# Tuning a minibinder against a MerR family regulator

The target was a bacterial transcriptional regulator of the MerR family: MKVKIGELAKMTGCQVVTIRYYEKEGLLKRPERTERNYRLYGEEDMARLRFIRHCRQHGMSLDEIRTLLVYSDHPTGSCEWINALIRKHIEAVEQQIRDLEHLKAHLESLYHTCDGSREGGCGILKSLIDGGNCLYCQARQRRAGQEHP

The starting design was a helical minibinder of 92 residues: GAEEVFRRLRAEFQRIMRRHRDADTPEELNAFYEDMGDFKDRFVDSLEALGVSEEAIDRFVDELEEVVEEVSYAKLGRIAADPEAFADLLAQ

In silico complex, binder last:
Amino acid sequence: MKVKIGELAKMTGCQVVTIRYYEKEGLLKRPERTERNYRLYGEEDMARLRFIRHCRQHGMSLDEIRTLLVYSDHPTGSCEWINALIRKHIEAVEQQIRDLEHLKAHLESLYHTCDGSREGGCGILKSLIDGGNCLYCQARQRRAGQEHP
Amino acid sequence: GAEEVFRRLRAEFQRIMRRHRDADTPEELNAFYEDMGDFKDRFVDSLEALGVSEEAIDRFVDELEEVVEEVSYAKLGRIAADPEAFADLLAQ
């Protein structure tokens, strides 16, 4: 399946201008000549763009990404520093997974603490800051109506 | 006739180029690419309706794309040289 650049942008969450920049810099191959005069992108282009975007999200520079893409396109036998770079990326992804697991657990705690029928407006943002306690509920227990900010 | 169609297409192209002459930001350059994408569609449709061969249409589109790249790549280079604009370019 081949798509135009606008559809590629929508499917990958990239702006057209960003895709064009990656083409200019050689990170993304120039698309094959069009059937009916358009730049067309296939599954390989989509996967490559998603890889670049993912690496950027984990703090990799474009130069580091370029090095990885060159290695992926033409593997050579003895690039130990490339392996170290890949390992650093894996560790960053693992940390992001752990962070998301902690966020999930925190949200589950809030769900079980603040019943929408009792405190539908109880300060969820403040609870996240305070590790799951509802500060609005606590303030109301202490002094209702007397402590205005 | 054919003469009127080519005159209209040339005028449309020139208008888009003038509109975006000073595009400097990723957002502005993205708008340029959108306008040119839309123009390419109308360009191909118009030439097909005139009976222009697919081979000739392909050559015209290739030439158009070369101009778009030449103009936009210079602008992308300037965006990449400006740290704030570059961060904006790479953001989603």
């Amino acid at each position: 399946m081949k798509v135009k650049i606008g559809e590629l942008a929508k499917m990958t969450g990239c702006q057209v201008v960003t895709i064009r920049y990656y083409e200019k810099e050689g990170l993304l191959k120039r698309p094959e000549r069009t059937e009916r005069n358009y730049r067309l992108y296939g599954e390989e282009d989509m996967a490559r763009l998603r890889f670049i975007r993912h690496c950027r999200q984990h703090g990799m520079s474009l130069d580091e990404i370029r090095t990885l893409l060159v290695y992926s396109d033409h593997p050579t036998g003895s690039c130990e520093w490339i392996n170290a770079l890949i390992r650093k990326h894996i560790e960053a992804v693992e940390q992001q997974i752990r962070d998301l697991e902690h966020l999930k657990a925190h949200l589950e705690s809030l769900y079980h603490t603040c019943d929408g029928s009792r405190e539908g407006g109880c300060g969820i943002l403040k609870s996240l800051i305070d590790g799951g306690n509802c500060l609005y509920c606590q303030a109301r227990q202490r002094r209702a109506g007397q402590e205005h900010p | 006739g054919a003469e009127e169609v080519f005159r209209r297409l040339r005028a449309e192209f020139q208008r888009i180029m003038r509109r975006h002459r000073d595009a400097d930001t990723p957002e502005e350059l993205n708008a340029f690419y959108e306008d040119m994408g839309d123009f390419k569609d109308r360009f191909v449709d118009s030439l097909e309706a005139l009976g222009v061969s697919e081979e000739a249409i392909d050559r015209f589109v290739d030439e158009l794309e070369e101009v778009v790249e030449e103009v936009s790549y210079a602008k992308l280079g300037r965006i990449a040289a400006d740290p704030e604009a570059f961060a904006d370019l790479l953001a989603q």

The target site combined a hydrophobic patch (Val16, Val17, Tyr21 and Leu62) with an arginine-rich loop running from Arg30 to Arg39. The binder covered the patch with Leu29 and Tyr33 from helix 2, Leu76 and Ala80 from helix 3, and Phe86, Leu89 and Leu90 from helix 4. It met the loop mainly with acidic side chains from helices 2 and 3.

Every structure and binding outcome here was computed, not measured. Each round applied substitutions to the incumbent, the best design up to that point.

## Round 1: L29E/Y33F/E48Q

L29E/Y33F/E48Q was predicted to weaken binding greatly. Binder Leu29 and Tyr33 had rested against target Val17, while binder Glu48 had formed a salt bridge with target Arg36. The variant could not be placed reliably, so its contacts were unknown. A charge beside the hydrophobic patch was one possible cause.

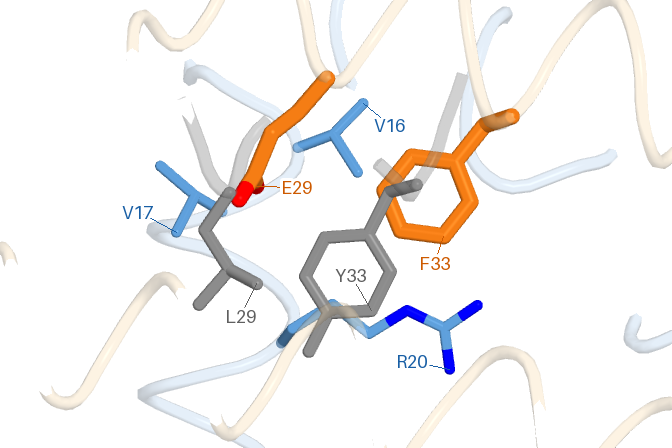
Y33F and L29E near target Val16, Val17 and Arg20, with old side chains gray, new ones orange and target residues blue. Here and below, any dashes link polar atoms that lie close in one sampled model; the description keeps to bonds found in a majority of the models.

## Round 2: L89D

L89D ranked far worse than the starting design. Binder Leu89 had lain against target Val17 and Tyr21, its backbone hydrogen-bonded to target Thr18. No dependable complex emerged with aspartate, probably because a short, charged side chain is costly to bury against nonpolar groups.

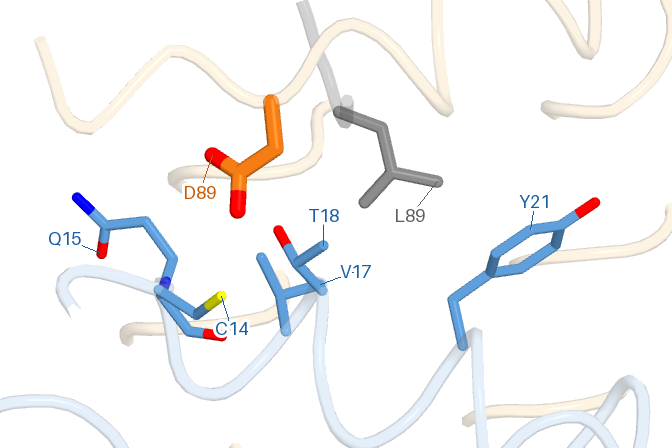
L89D, overlaid on the earlier pose, with target Cys14, Gln15, Val17, Thr18 and Tyr21.

## Round 3: E65F/F86Y/L89A

Predicted affinity was much lower for E65F/F86Y/L89A, whose binding mode was uncertain. The substitutions removed the charge that paired binder Glu65 with target Arg20 and Arg39, and altered two side chains touching target Tyr21. Any of these changes could have contributed.

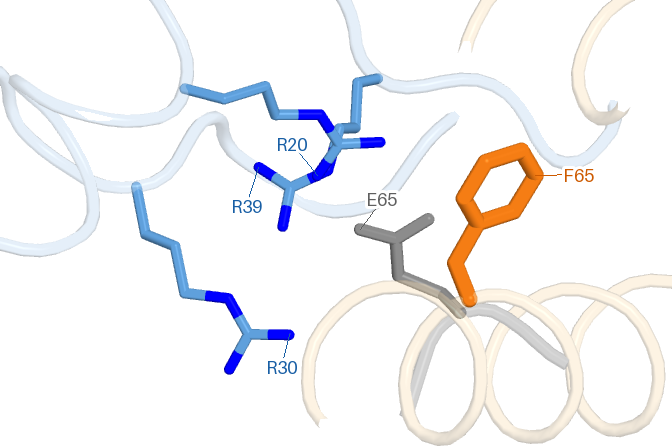
E65F, overlaid on the earlier pose, with target Arg20, Arg30 and Arg39.

## Round 4: L76I

L76I was predicted to be very harmful. Binder Leu76 had nestled among target Arg20, Tyr21 and Lys24, and the variant found no convincing fit. Isoleucine is similarly hydrophobic but branches closer to the backbone, which suggested that shape mattered here.

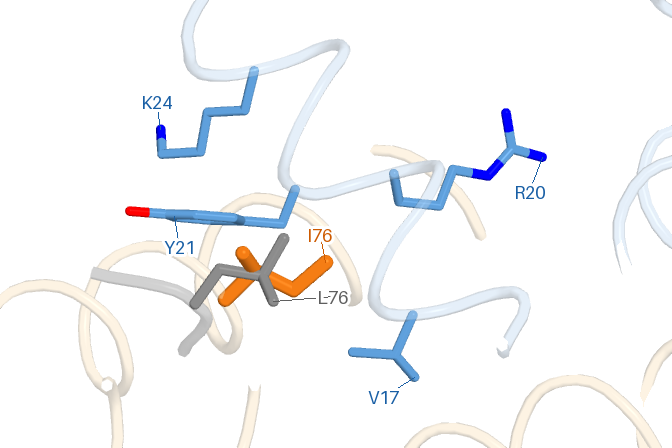
L76I beside target Val17, Arg20, Tyr21 and Lys24.

## Round 5: Y33S/Y73E/F86L

Y33S/Y73E/F86L was predicted to bind far worse, with no reliable placement. The binder gave up aromatic rings at Tyr33 (against target Val16, Val17 and Arg20), Tyr73 (against target Lys24) and Phe86 (against target Tyr21 and Leu62). Together, the replacements probably offered too little nonpolar surface.

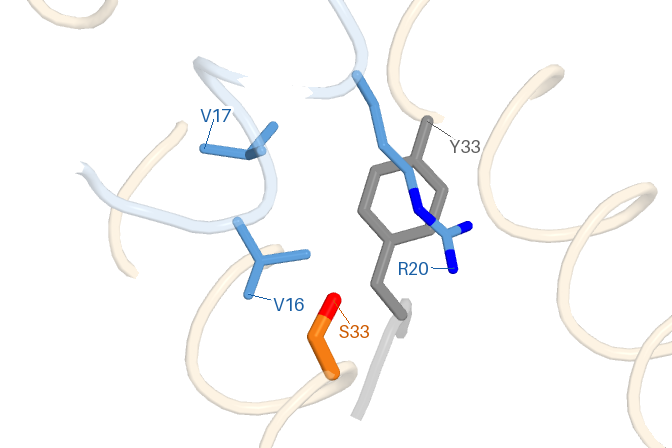
Y33S beside target Val16, Val17 and Arg20.

## Round 6: D58N/V61M

D58N/V61M ranked better and became the incumbent. In binder helix 3, Asp58 had made a backbone hydrogen bond to target Asn37; the new Asn58 both hydrogen-bonded to that residue and lay against it. Binder Met61 only grazed it, where valine had sat more closely. A neutral amide may have suited the target asparagine, but neither substitution was tested alone.

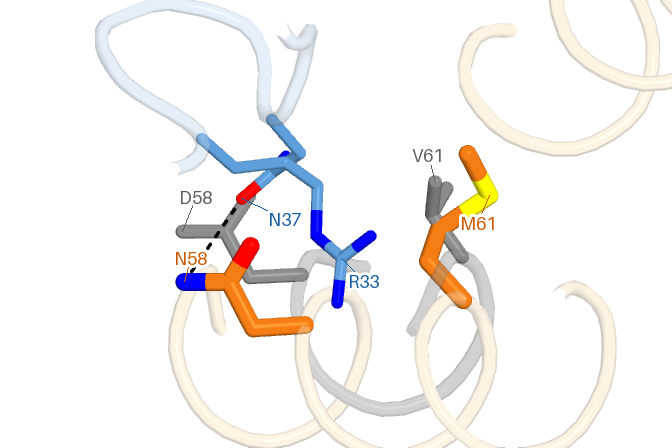
D58N and V61M beside target Arg33 and Asn37.

## Round 7: D41E/N58D/L76T

D41E/N58D/L76T sharply lowered predicted affinity and left the interface unresolved. It lengthened binder Asp41, the partner of target Lys4 and Tyr38, and undid D58N. It also replaced binder Leu76 with a residue branched near the backbone, possibly repeating the problem of round 4.

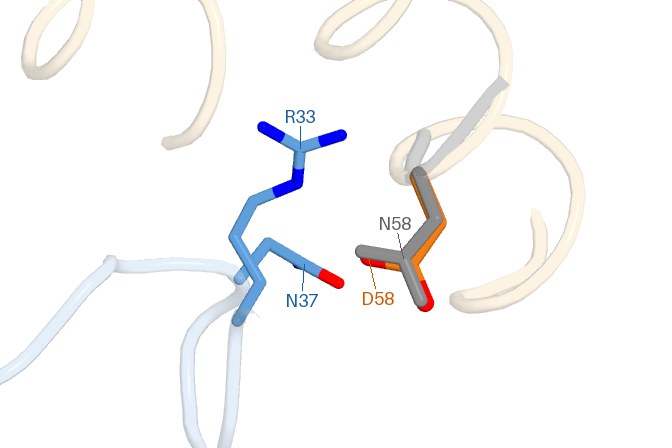
N58D, overlaid on the earlier pose, with target Arg33 and Asn37.

## Round 8: L76Y

L76Y ranked far below the incumbent and gave no trustworthy complex. The bulky ring may not have fitted the space that leucine filled among target Arg20, Tyr21 and Lys24, again pointing to a strict shape requirement.

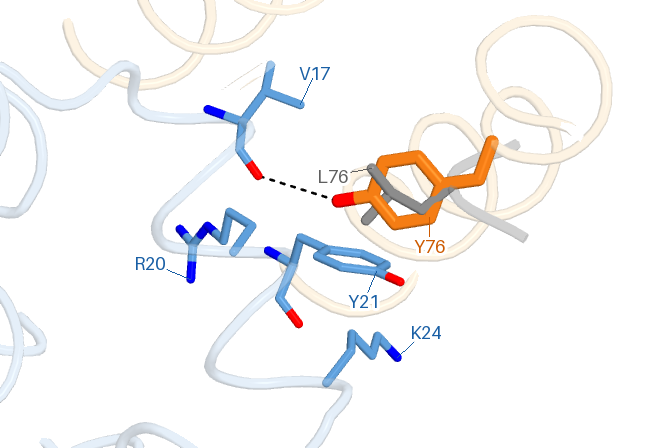
L76Y beside target Val17, Arg20, Tyr21 and Lys24.

## Round 9: E48R

E48R was predicted to weaken binding severely. Glu48, in binder helix 2, had paired with target Arg36. The new contacts could not be established, but a long, positive side chain would plausibly be repelled by this arginine-rich loop.

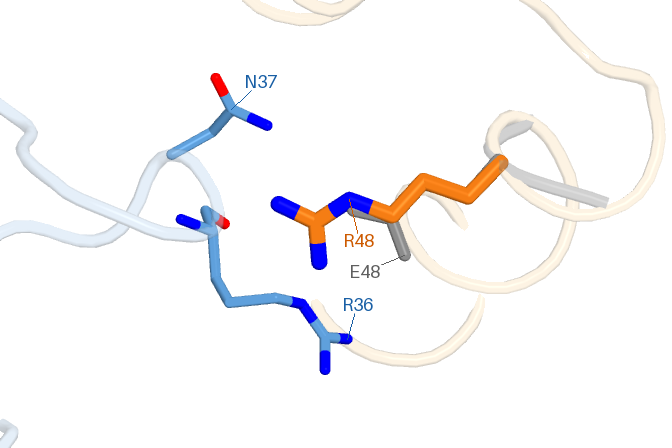
E48R, overlaid on the earlier pose, with target Arg36 and Asn37.

## Round 10: E48H

E48H was predicted to strengthen binding and was carried forward. Histidine traded the salt bridge with target Arg36 for a hydrogen bond to target Asn37. That asparagine also gained contact with binder Val44 and a hydrogen bond from binder Glu54, while losing its packing with binder Asn58. The salt bridge was thus dispensable, and a largely neutral histidine presumably avoided the repulsion facing arginine.

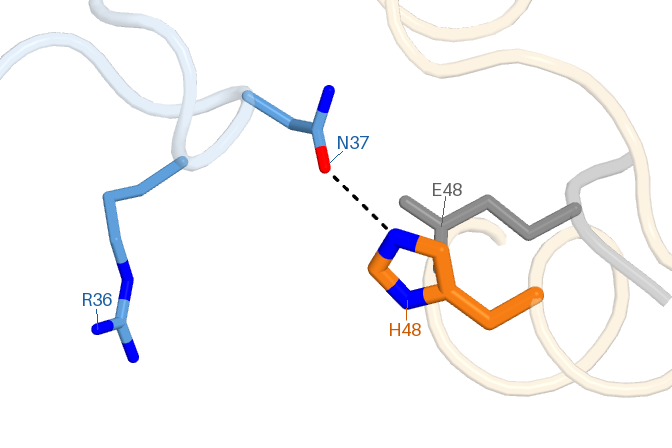
E48H beside target Arg36 and Asn37.

## Round 11: S46T/M61V/D62K

S46T/M61V/D62K ranked far worse, with no settled binding mode. In the incumbent, binder Ser46 had made no consistent target contact, and binder Met61 had reached target Arg33 and Tyr38. Binder Asp62 had formed salt bridges with target Arg33 and Arg39, making its charge reversal a likely but unproven cause.

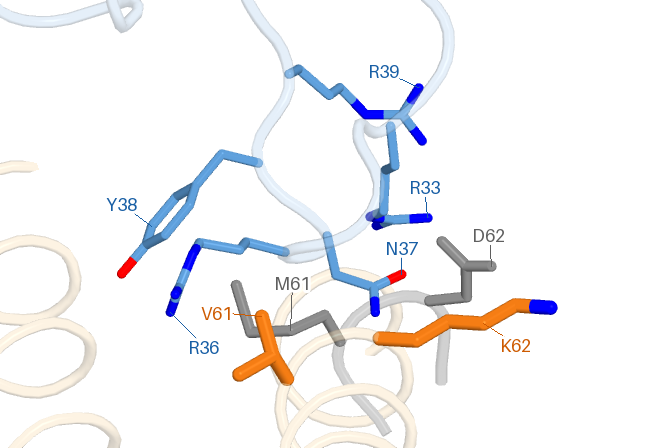
M61V and D62K beside target Arg33, Arg36, Asn37, Tyr38 and Arg39.

## Round 12: E54S/F86R

E54S/F86R was predicted to be harmless but no better, so the incumbent stayed. Binder Ser54 hydrogen-bonded to the backbone of target Glu35 and kept a link to target Asn37. Binder Arg86 hydrogen-bonded to target Tyr21 in place of phenylalanine's nonpolar contacts. Lost packing at target Tyr38 and Arg20 may have offset the new bonds.

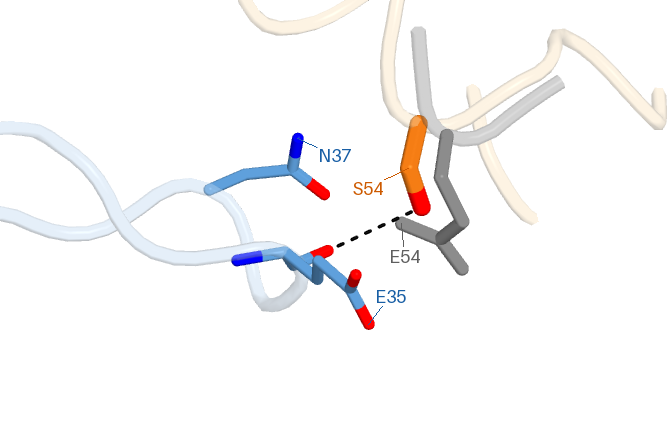
E54S beside target Glu35 and Asn37.

## Round 13: P26L/L89T

P26L/L89T was predicted to bind much worse and could not be positioned with confidence. Binder Pro26 had only brushed target Val17, whereas binder Leu89 had covered target Val17, Thr18 and Tyr21. Losing that leucine seemed the likelier cause, given round 2.

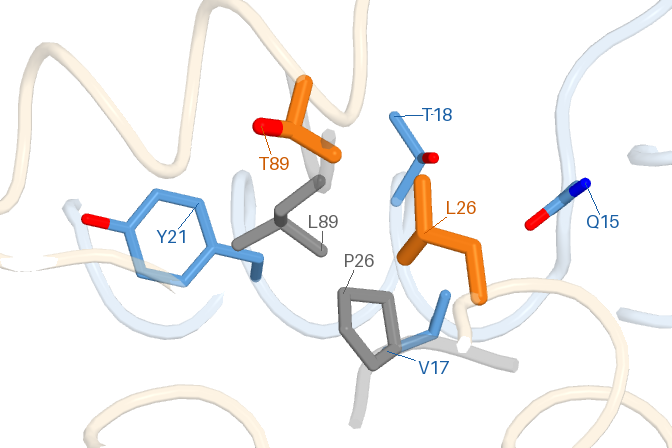
L89T and P26L beside target Gln15, Val17, Thr18 and Tyr21.

## Round 14: L29V/H48S

Predicted affinity fell steeply with L29V/H48S, and the resulting contacts were uncertain. Binder Leu29 had touched target Val17, and binder His48 had hydrogen-bonded to target Asn37. Either shorter replacement might have failed to reach its partner.

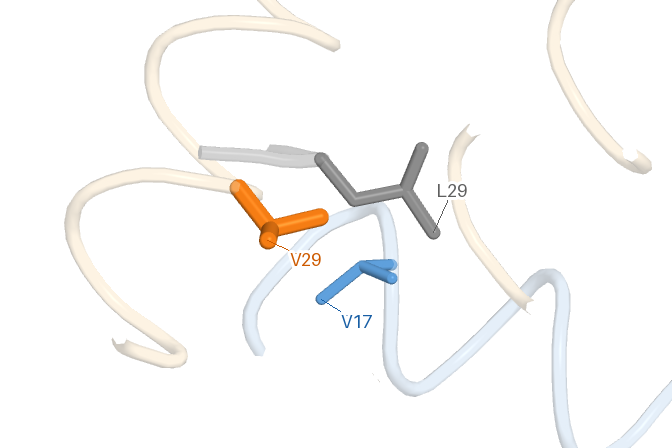
L29V beside target Val17.

## Round 15: V44Y/N58Y

V44Y/N58Y ranked far worse and yielded no credible arrangement. Binder Val44 had sat against target Asn37 and Tyr38, and binder Asn58 had engaged target Arg33 and Asn37. Two large rings may have crowded this loop.

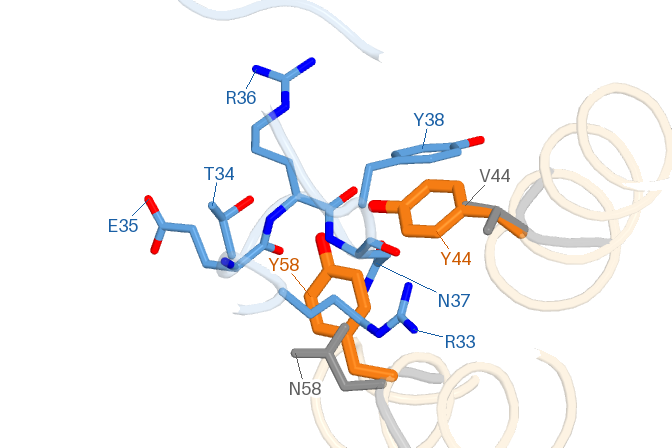
N58Y and V44Y, overlaid on the earlier pose, with target Arg33 through Tyr38.

## Round 16: E54S/N58D/Q92N

E54S/N58D/Q92N left predicted affinity about level and was not kept. Binder Ser54 again bonded to target Glu35 and Asn37, and binder Asp58 retained a hydrogen bond to the latter. Binder Asn92 exchanged glutamine's hydrogen bond to target Gln15 for a backbone bond to target Arg53. Elsewhere, packing was gained at target Tyr22 but lost at target Tyr38 and Arg20, perhaps balancing out.

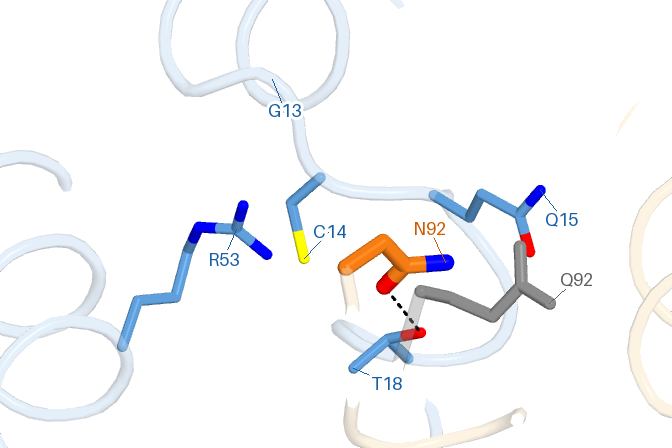
Q92N beside target Gly13, Cys14, Gln15, Thr18 and Arg53.

## Round 17: Y33R/L76E

Y33R/L76E was predicted to be highly damaging, leaving no well-defined interface. Binder Tyr33 and Leu76 had together covered target Val16, Val17, Arg20, Tyr21 and Lys24. Despite the nearby positive charges, these positions seemed to need nonpolar packing, which charged replacements supply poorly.

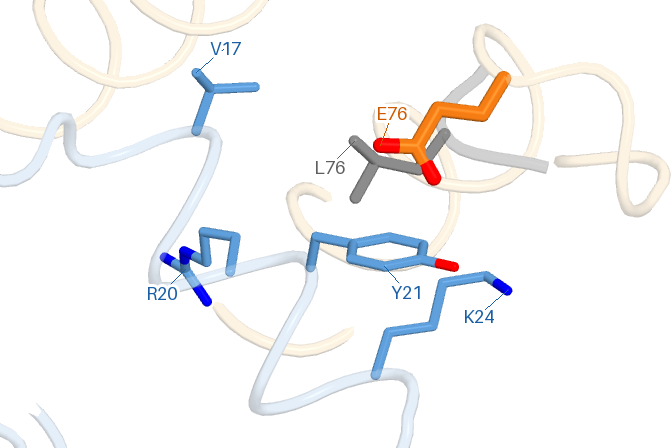
L76E, overlaid on the earlier pose, with target Val17, Arg20, Tyr21 and Lys24.

## Round 18: V44I/E54S/Q92N

V44I/E54S/Q92N was predicted to bind better and replaced the incumbent. Binder Ile44 kept valine's contacts with target Asn37 and Tyr38, and binder Ser54 added a hydrogen bond to the backbone of target Glu35. The binder's terminal Asn92 made backbone hydrogen bonds with target Gln15 and Thr18. Binder Asp45 took over from Asp41 in hydrogen-bonding to target Tyr38. Compared with round 16, the advantage could have come from the larger Ile44, from keeping binder Asn58, or from both.

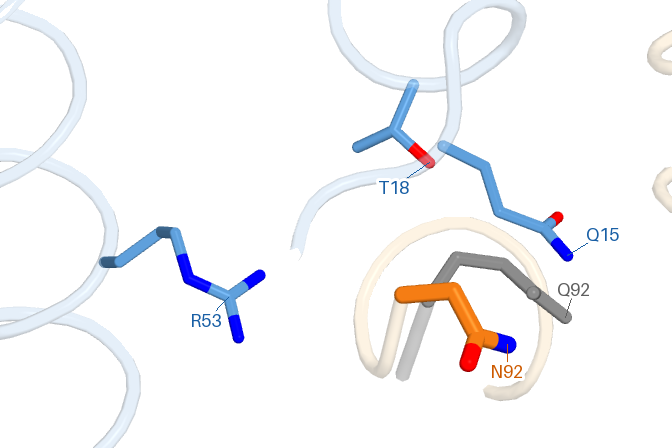
Q92N beside target Gln15, Thr18 and Arg53.

## The resulting design

The best design carried V44I/E48H/E54S/D58N/V61M/Q92N and ranked far above the start, with a confidently predicted interface.

Its sequence was: GAEEVFRRLRAEFQRIMRRHRDADTPEELNAFYEDMGDFKDRFIDSLHALGVSSEAINRFMDELEEVVEEVSYAKLGRIAADPEAFADLLAN

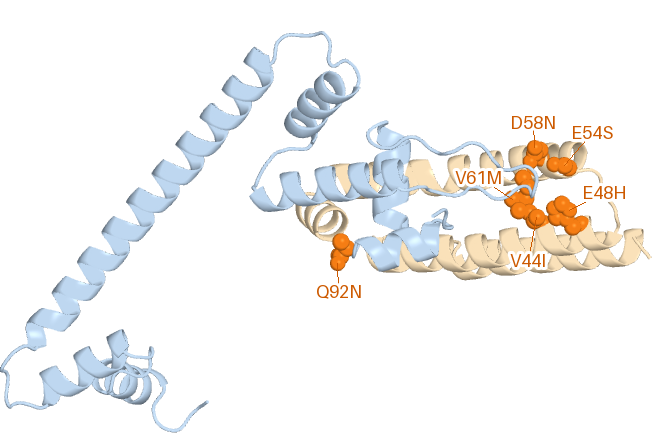
The whole final complex, with the target pale blue, the binder pale orange and side chains that differ from the start as orange spheres.

## What this target wants from a binder

At the hydrophobic patch, the predictions favored keeping binder Leu76 and Leu89 against target Tyr21. Every variant that changed either ranked far worse, even the conservative L76I. Binder Leu29 and Tyr33 also appeared worth keeping over target Val17, although neither was changed alone. Binder position 86 tolerated arginine in one combination.

The gains came from rounds that reworked the surface around target Asn37. There the predictions favored largely neutral hydrogen-bonding side chains at binder positions 48, 54 and 58, beside medium-sized hydrophobic ones at 44 and 61. Binder Asp41, Asp62, Glu65 and Glu69 supplied salt bridges to the target's basic residues.

The changes to avoid, by these predictions, were burying charge in place of the key leucines or altering their shape, and probably also pointing arginine, lysine or bulky tyrosine rings into the target's positive loop.